# Fitting a minibinder to the strands of a lactamase

This site on a lactamase from Chloroflexota poses a mixed chemical problem. Exposed backbone needs hydrogen-bond partners, nonpolar side chains need cover, and nearby carboxylates are costly to bury unpaired. A 76-residue minibinder has to accommodate all three. Every structure and effect reported here comes from prediction, not measurement.

Target sequence: MDIRWLGDSTFIIESKKSTLLTEPSKQIIDENVKAHNLICLYSNESGKIIQPDDYSILTGPGEYEAGGVSVKGIPTAGKTLDSSTKSINTFFNVDTDGLQTAFFGWPSSTFDDLTIKEIGTVDILIISPSEQLIDSDNILFIIREIEPKVIILSKYQESGNNQNILENLASELGSQENASTGKITFTRSNLPESRQIILLDKSN

Starting binder: MSDLSRYPRIRYIDAAGLGARIILARFRGEFEKDGKLKVEYELTFRYRLNGETKTFTLTVTADVDAPTVDVVFTAD

Structure prediction before any mutation:
Amino acid sequence: MDIRWLGDSTFIIESKKSTLLTEPSKQIIDENVKAHNLICLYSNESGKIIQPDDYSILTGPGEYEAGGVSVKGIPTAGKTLDSSTKSINTFFNVDTDGLQTAFFGWPSSTFDDLTIKEIGTVDILIISPSEQLIDSDNILFIIREIEPKVIILSKYQESGNNQNILENLASELGSQENASTGKITFTRSNLPESRQIILLDKSN
Amino acid sequence: MSDLSRYPRIRYIDAAGLGARIILARFRGEFEKDGKLKVEYELTFRYRLNGETKTFTLTVTADVDAPTVDVVFTAD
């Protein structure tokens, strides 16, 4: 199973049964329409792709099966829009290639015990540090509750809050490895015994 | 901000055997009806019939605490 960061909040997960895209633009979807069992995941309803022909779009909480791939969307607190409107961030956990691979999204609070239970096992946790609604200490608390084997962070080159969250997470979690090509490959057998942080460079 | 709720599992049953698969699952929101919290989904399925690729879209409403929502596709 291969993972790359395509820029912004878009990760590509290439597995035997599917190719998954997180938060893809229409352009990125169009560049990947020939991928086997293409599945697009949106944690906060940002995509308005009206008519997929050969791919799947999942935009909210629930348990789904798309082309033989199991996808869990766990509801978490999202950004408050107004006093009468509830926003949801969907934490995705995908079971493909024998690996539980999750996309964090942008939760606005820490997770309660029921949410952690519903998430279940996570082997690989993908976090986009950009525009996070909670600080790095709260993200670290969630990570410690989930106990992933691998944490993947997109390596932003910019300064400011995005860079501070990236630096704080990398420092507190003890990362020493960066993928030189912007791609990382996992199997069940090559998962690290102790928690590992991977900073992905943008891939073409 | 409301408490986090348990959302139902969406299961699709291809009783017609047409190889139908989900191509859109959009959570449309929560709402209250008859004193109960409901969830609403827009689902689109793709299938093949007589060599043609077809789609159908439906809206599914369920209690927010339902463990599973089964969508059954039949030939009838």

At the start, the binder's second strand pairs with the target's backbone at I57 and T59, while binder L4 and Y7 lie against target P75. Each trial is made on, and compared with, the best design so far, which I call the template.

## The first strand and the acidic rim

Trial 1 makes Y12→F + E30→I + K38→Y + F45→Y, and the predicted verdict is improved binding. Binder Y12 had no consistent contact, whereas F12, in the first strand, rests against target Y64 and forms backbone hydrogen bonds with E63 and E65. Binder I30 newly meets target I88, a good nonpolar match, while positions 38 and 45 stay out of the interface. The credit cannot be divided from this trial alone, and all four substitutions enter the template.

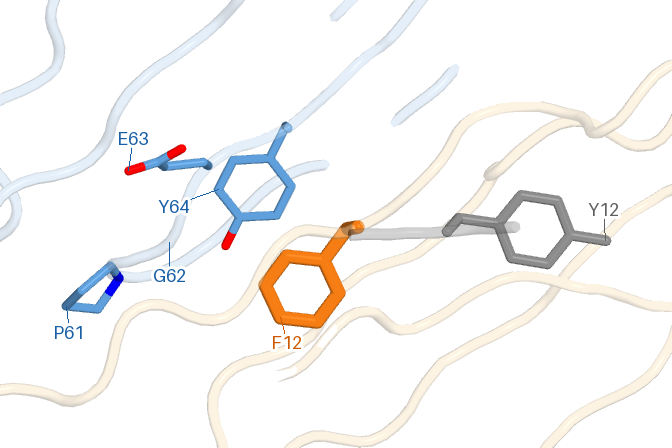
Y12→F beside target E63 and Y64, with the old binder laid onto the new pose, the old side chain gray, the new one orange and the target's residues blue. Here and below, any dashes link polar atoms that lie close in one sampled model; some don't hold up in repeat predictions, and the text doesn't count them.

Trial 2 is R46→L, and modelled affinity worsens. From the binder's third strand, R46 forms a salt bridge with target D54 and a hydrogen bond to the backbone of D53. Leucine can do neither and only grazes D53, so this acidic loop probably needs a polar, positive partner.

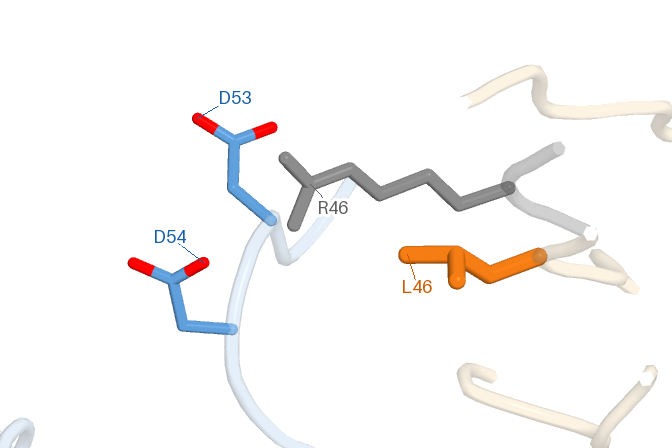
R46→L beside target D53 and D54.

In trial 3, F12→Y is predicted to make the binder less potent. Restoring the hydroxyl costs both the backbone bonds to target E63 and E65 and the contact with Y64. I infer that a polar ring tip is poorly accommodated here and unseats the strand. This reversal isolates F12 as a contributor to the first trial's gain.

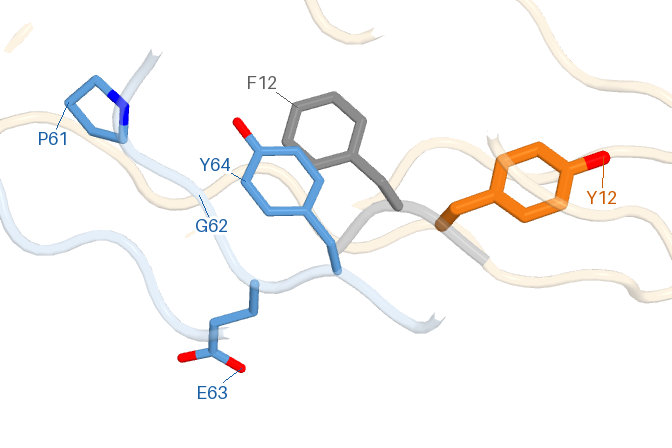
F12→Y beside target G62, E63 and Y64.

## The second strand and a loop outside the interface

For trial 4, L24→F, the computed verdict is much weaker binding. Binder L24 sits against target I57, and phenylalanine reaches I49 and P52 as well. Yet binder F12 and D14 both lose their backbone bonds to target E65. The larger ring may shift the binder enough to spoil pairing elsewhere.

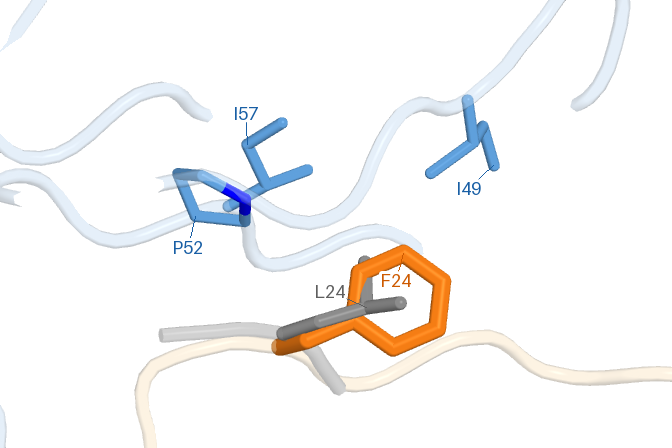
L24→F among target I49, P52 and I57.

Trial 5 brings P67→G, and predicted affinity improves. Neither residue at this binder loop position makes a lasting contact with the target. Elsewhere, binder I13 gains contact with target E65, and binder T44 with target Q51. Glycine might relax the loop, but the contacts do not really explain the gain. The substitution joins the template.

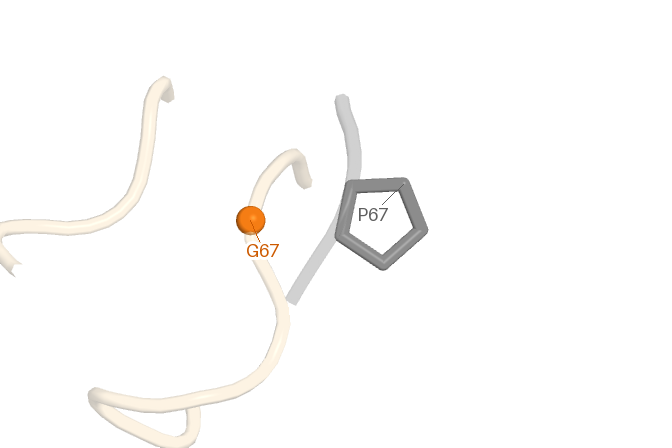
P67→G in the binder, with no target residue close enough to be drawn.

In trial 6, I23→V is expected to leave the binder about as potent. Valine gives up contact with target Q51 and Y55 but keeps P52 and the backbone bond to I57. Both side chains are β-branched and suit a strand, which may matter more than reach. The template retains I23.

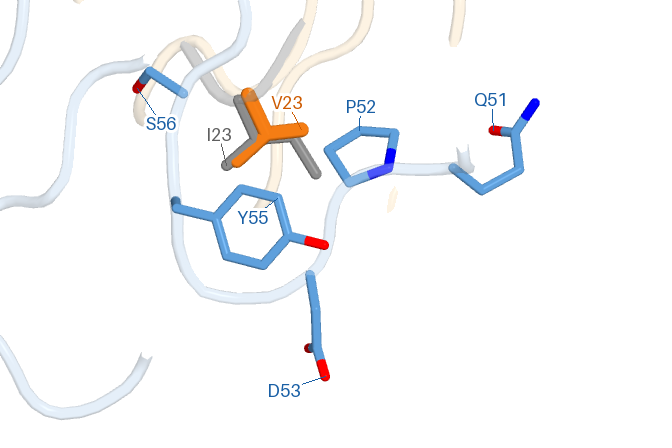
I23→V beside target Q51, P52 and Y55.

## Across both strands and the N-terminal loop

Trial 7 combines L4→V + F12→L + D14→M + R21→I, and the predicted verdict is worse binding. Binder L4 touched target P75, T76, A77 and I88, but valine reaches only T76. Binder L12 keeps target Y64 and the bond to E63, losing G62 and E65. Binder M14 loses aspartate's hydrogen bonds to target E65 and G67, and I21 loses arginine's to N37 and S56. Any of these losses could contribute.

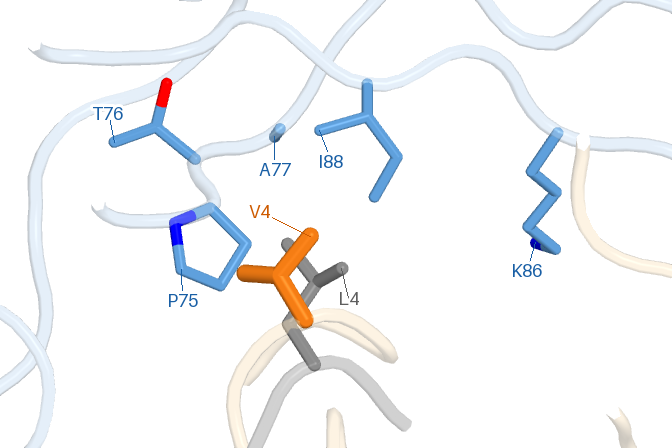
L4→V beside target P75, T76, A77 and I88.

Trial 8 makes R9→Q + F12→A + I22→T + L24→R, and computed affinity falls sharply. The binder can no longer be placed reliably, so there are no new contacts to read. The changes remove the charge facing target E63 and the ring against Y64, make strand position 22 more polar, and put a charge where leucine met target I57. Their effects cannot be separated.

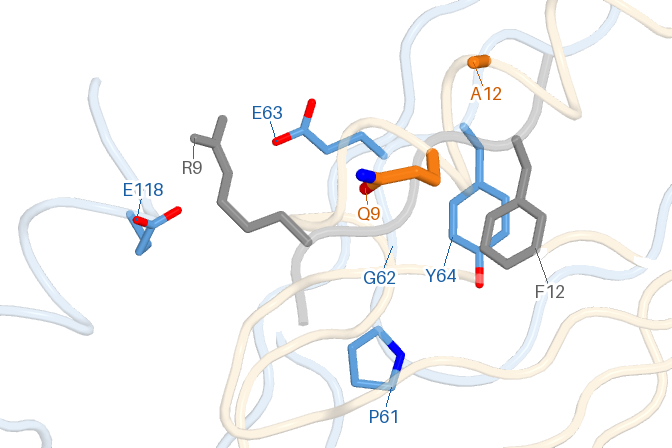
F12→A and R9→Q near target E63, Y64 and E118, with the variant laid onto the earlier design's pose.

In trial 9, L24→A is predicted to make the binder less potent. Alanine touches target P52 but loses I57, and binder R26's new hydrogen bonds to the target backbone at K48 and I50 evidently do not compensate. Taken with phenylalanine, this suggests that position 24 needs a nonpolar side chain of intermediate size.

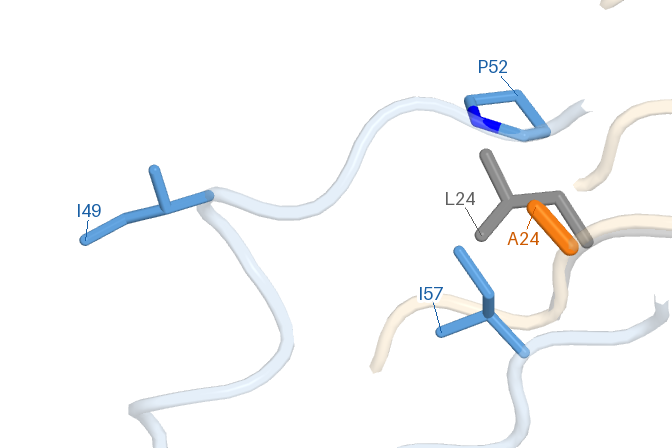
L24→A among target I49, P52 and I57.

For trial 10, R21→S, the modelled verdict is weaker binding. From the second strand, binder R21 hydrogen-bonds to target N37 and S56, and serine holds neither. Since isoleucine also lost these bonds, the position probably needs both length and hydrogen-bond donors.

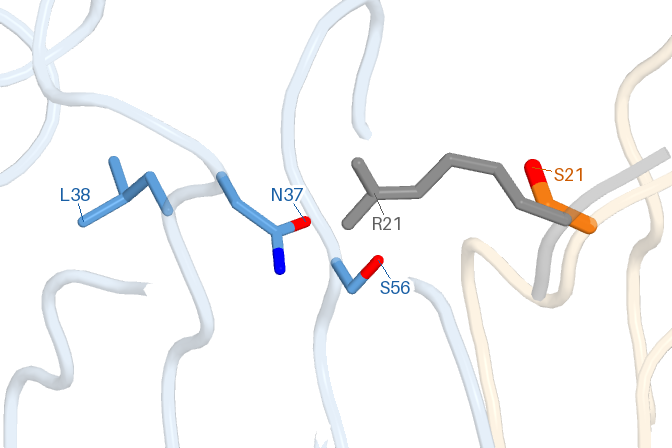
R21→S near target N37, L38 and S56.

Trial 11 is F12→V, and predicted affinity worsens. Valine loses target G62 and Y64 along with the backbone bonds to E63 and E65, and binder R11, I13 and D14 lose contacts too. Although valine favors strands, it seems too short to anchor this one. Leucine kept part of the arrangement and tyrosine none, which points to a large, wholly nonpolar side chain.

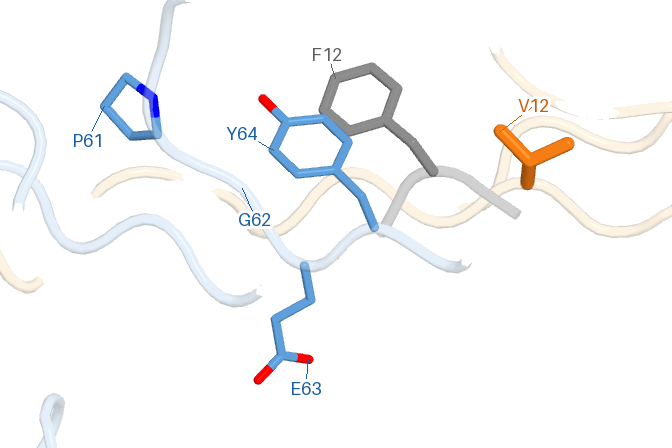
F12→V beside target G62, E63 and Y64.

## The charged edges and the strand pairing

In trial 12, R9→K is expected to leave potency essentially unchanged. Binder R9 forms a salt bridge with target E63, while lysine pairs with E118 instead. With two carboxylates in reach, either long cation appears to serve. The template keeps arginine.

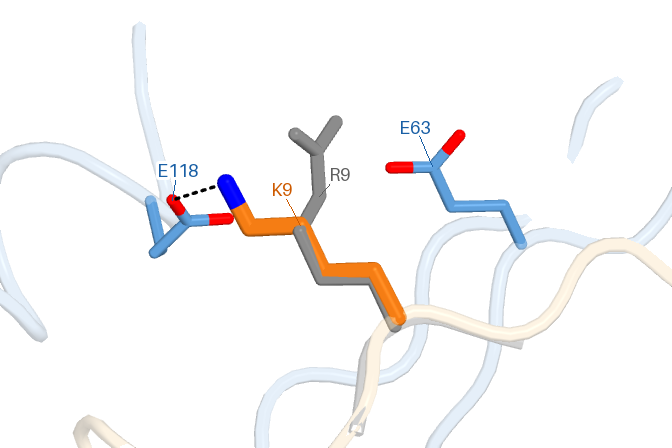
R9→K near target E63 and E118.

Trial 13 combines D3→E + I22→H + A25→N + F27→T, and the predicted verdict is far worse binding. No dependable arrangement of the complex emerges. In the template, binder D3 only brushes target K86, but the other three belong to the pairing strand: I22 bonds to target S56, A25 pairs with I57 and T59 beside L58 and Y64, and F27 covers G60, P61 and I88. Making this face polar plausibly disrupts it, though no single substitution can be blamed.

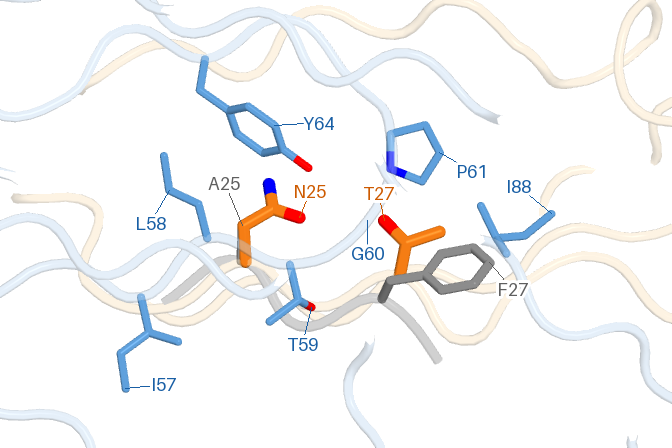
A25→N and F27→T near target I57, T59, P61, Y64 and I88.

Trial 14 makes S5→A + R9→G + R46→L + T55→R, and modelled affinity worsens. Binder positions 9 and 46 lose their salt bridges to target E63 and D54. Binder R55 merely skims target Q51, P52 and D53 without supplying a replacement, and position 5 remains marginal. R46→L was unfavorable alone and probably contributes here, while the other effects are unresolved.

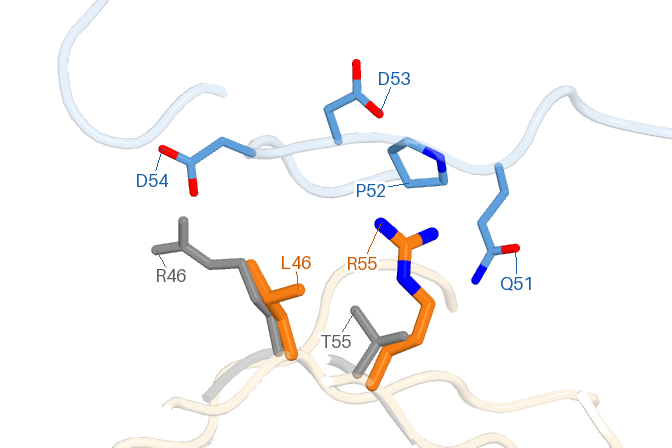
R46→L and T55→R beside target Q51, P52, D53 and D54.

In trial 15, F56→R is predicted to make the binder more potent. Neither side chain at this fourth-strand position holds a contact with the target. Binder R21, however, gains a salt bridge to target D54, a hydrogen bond to its backbone and contact with Y55, while binder F12 loses target G62 and its bond to E65. The benefit looks indirect, and its cause is uncertain. The substitution is kept.

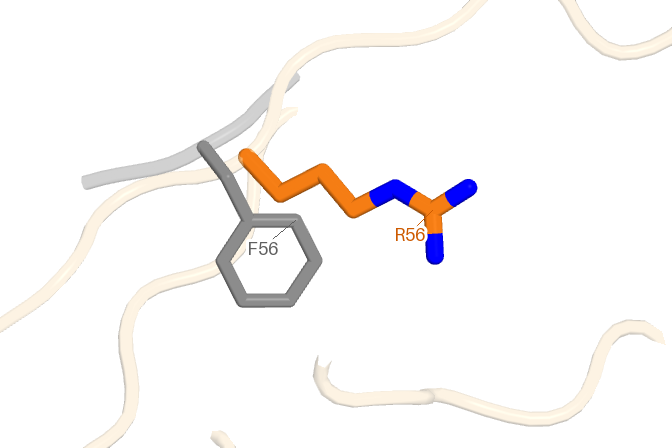
F56→R in the binder, with no target residue close enough to be drawn.

## What this site asks of a binder

The best design carries Y12→F + E30→I + K38→Y + F45→Y + F56→R + P67→G, and is predicted to bind far better than the start, with a confidently modelled interface.

Best binder: MSDLSRYPRIRFIDAAGLGARIILARFRGIFEKDGKLYVEYELTYRYRLNGETKTRTLTVTADVDAGTVDVVFTAD

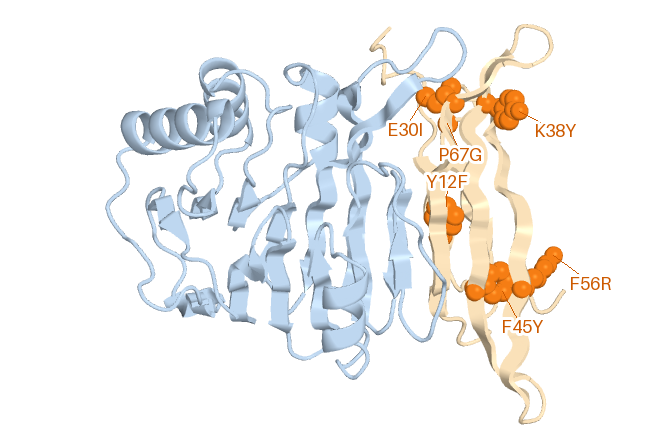
The whole final complex, with the target pale blue, the binder pale orange and side chains that differ from the start as orange spheres.

The predictions favor backbone pairing along two binder strands: I22, I23 and A25 with target S56, I57 and T59, and I10 and F12 with target E63. Nonpolar side chains support this pairing. Binder position 12 does best with phenylalanine against target Y64, position 24 with leucine against I57, and position 23 accepts isoleucine or valine. Binder L4, Y7, F27 and I30 cover the target patch around P61, P75 and I88, though none is tested alone.

At the edges, the predictions favor long cations: arginine at binder 21 and 46 toward target D54, and arginine or lysine at 9 toward E63 or E118. They argue against tyrosine or valine at 12, a much larger or smaller residue at 24, losing the arginines at 21 and 46, and making the pairing strands more polar in several places at once. Positions outside the interface, such as 56 and 67, are also worth exploring, even where contacts cannot explain their effect.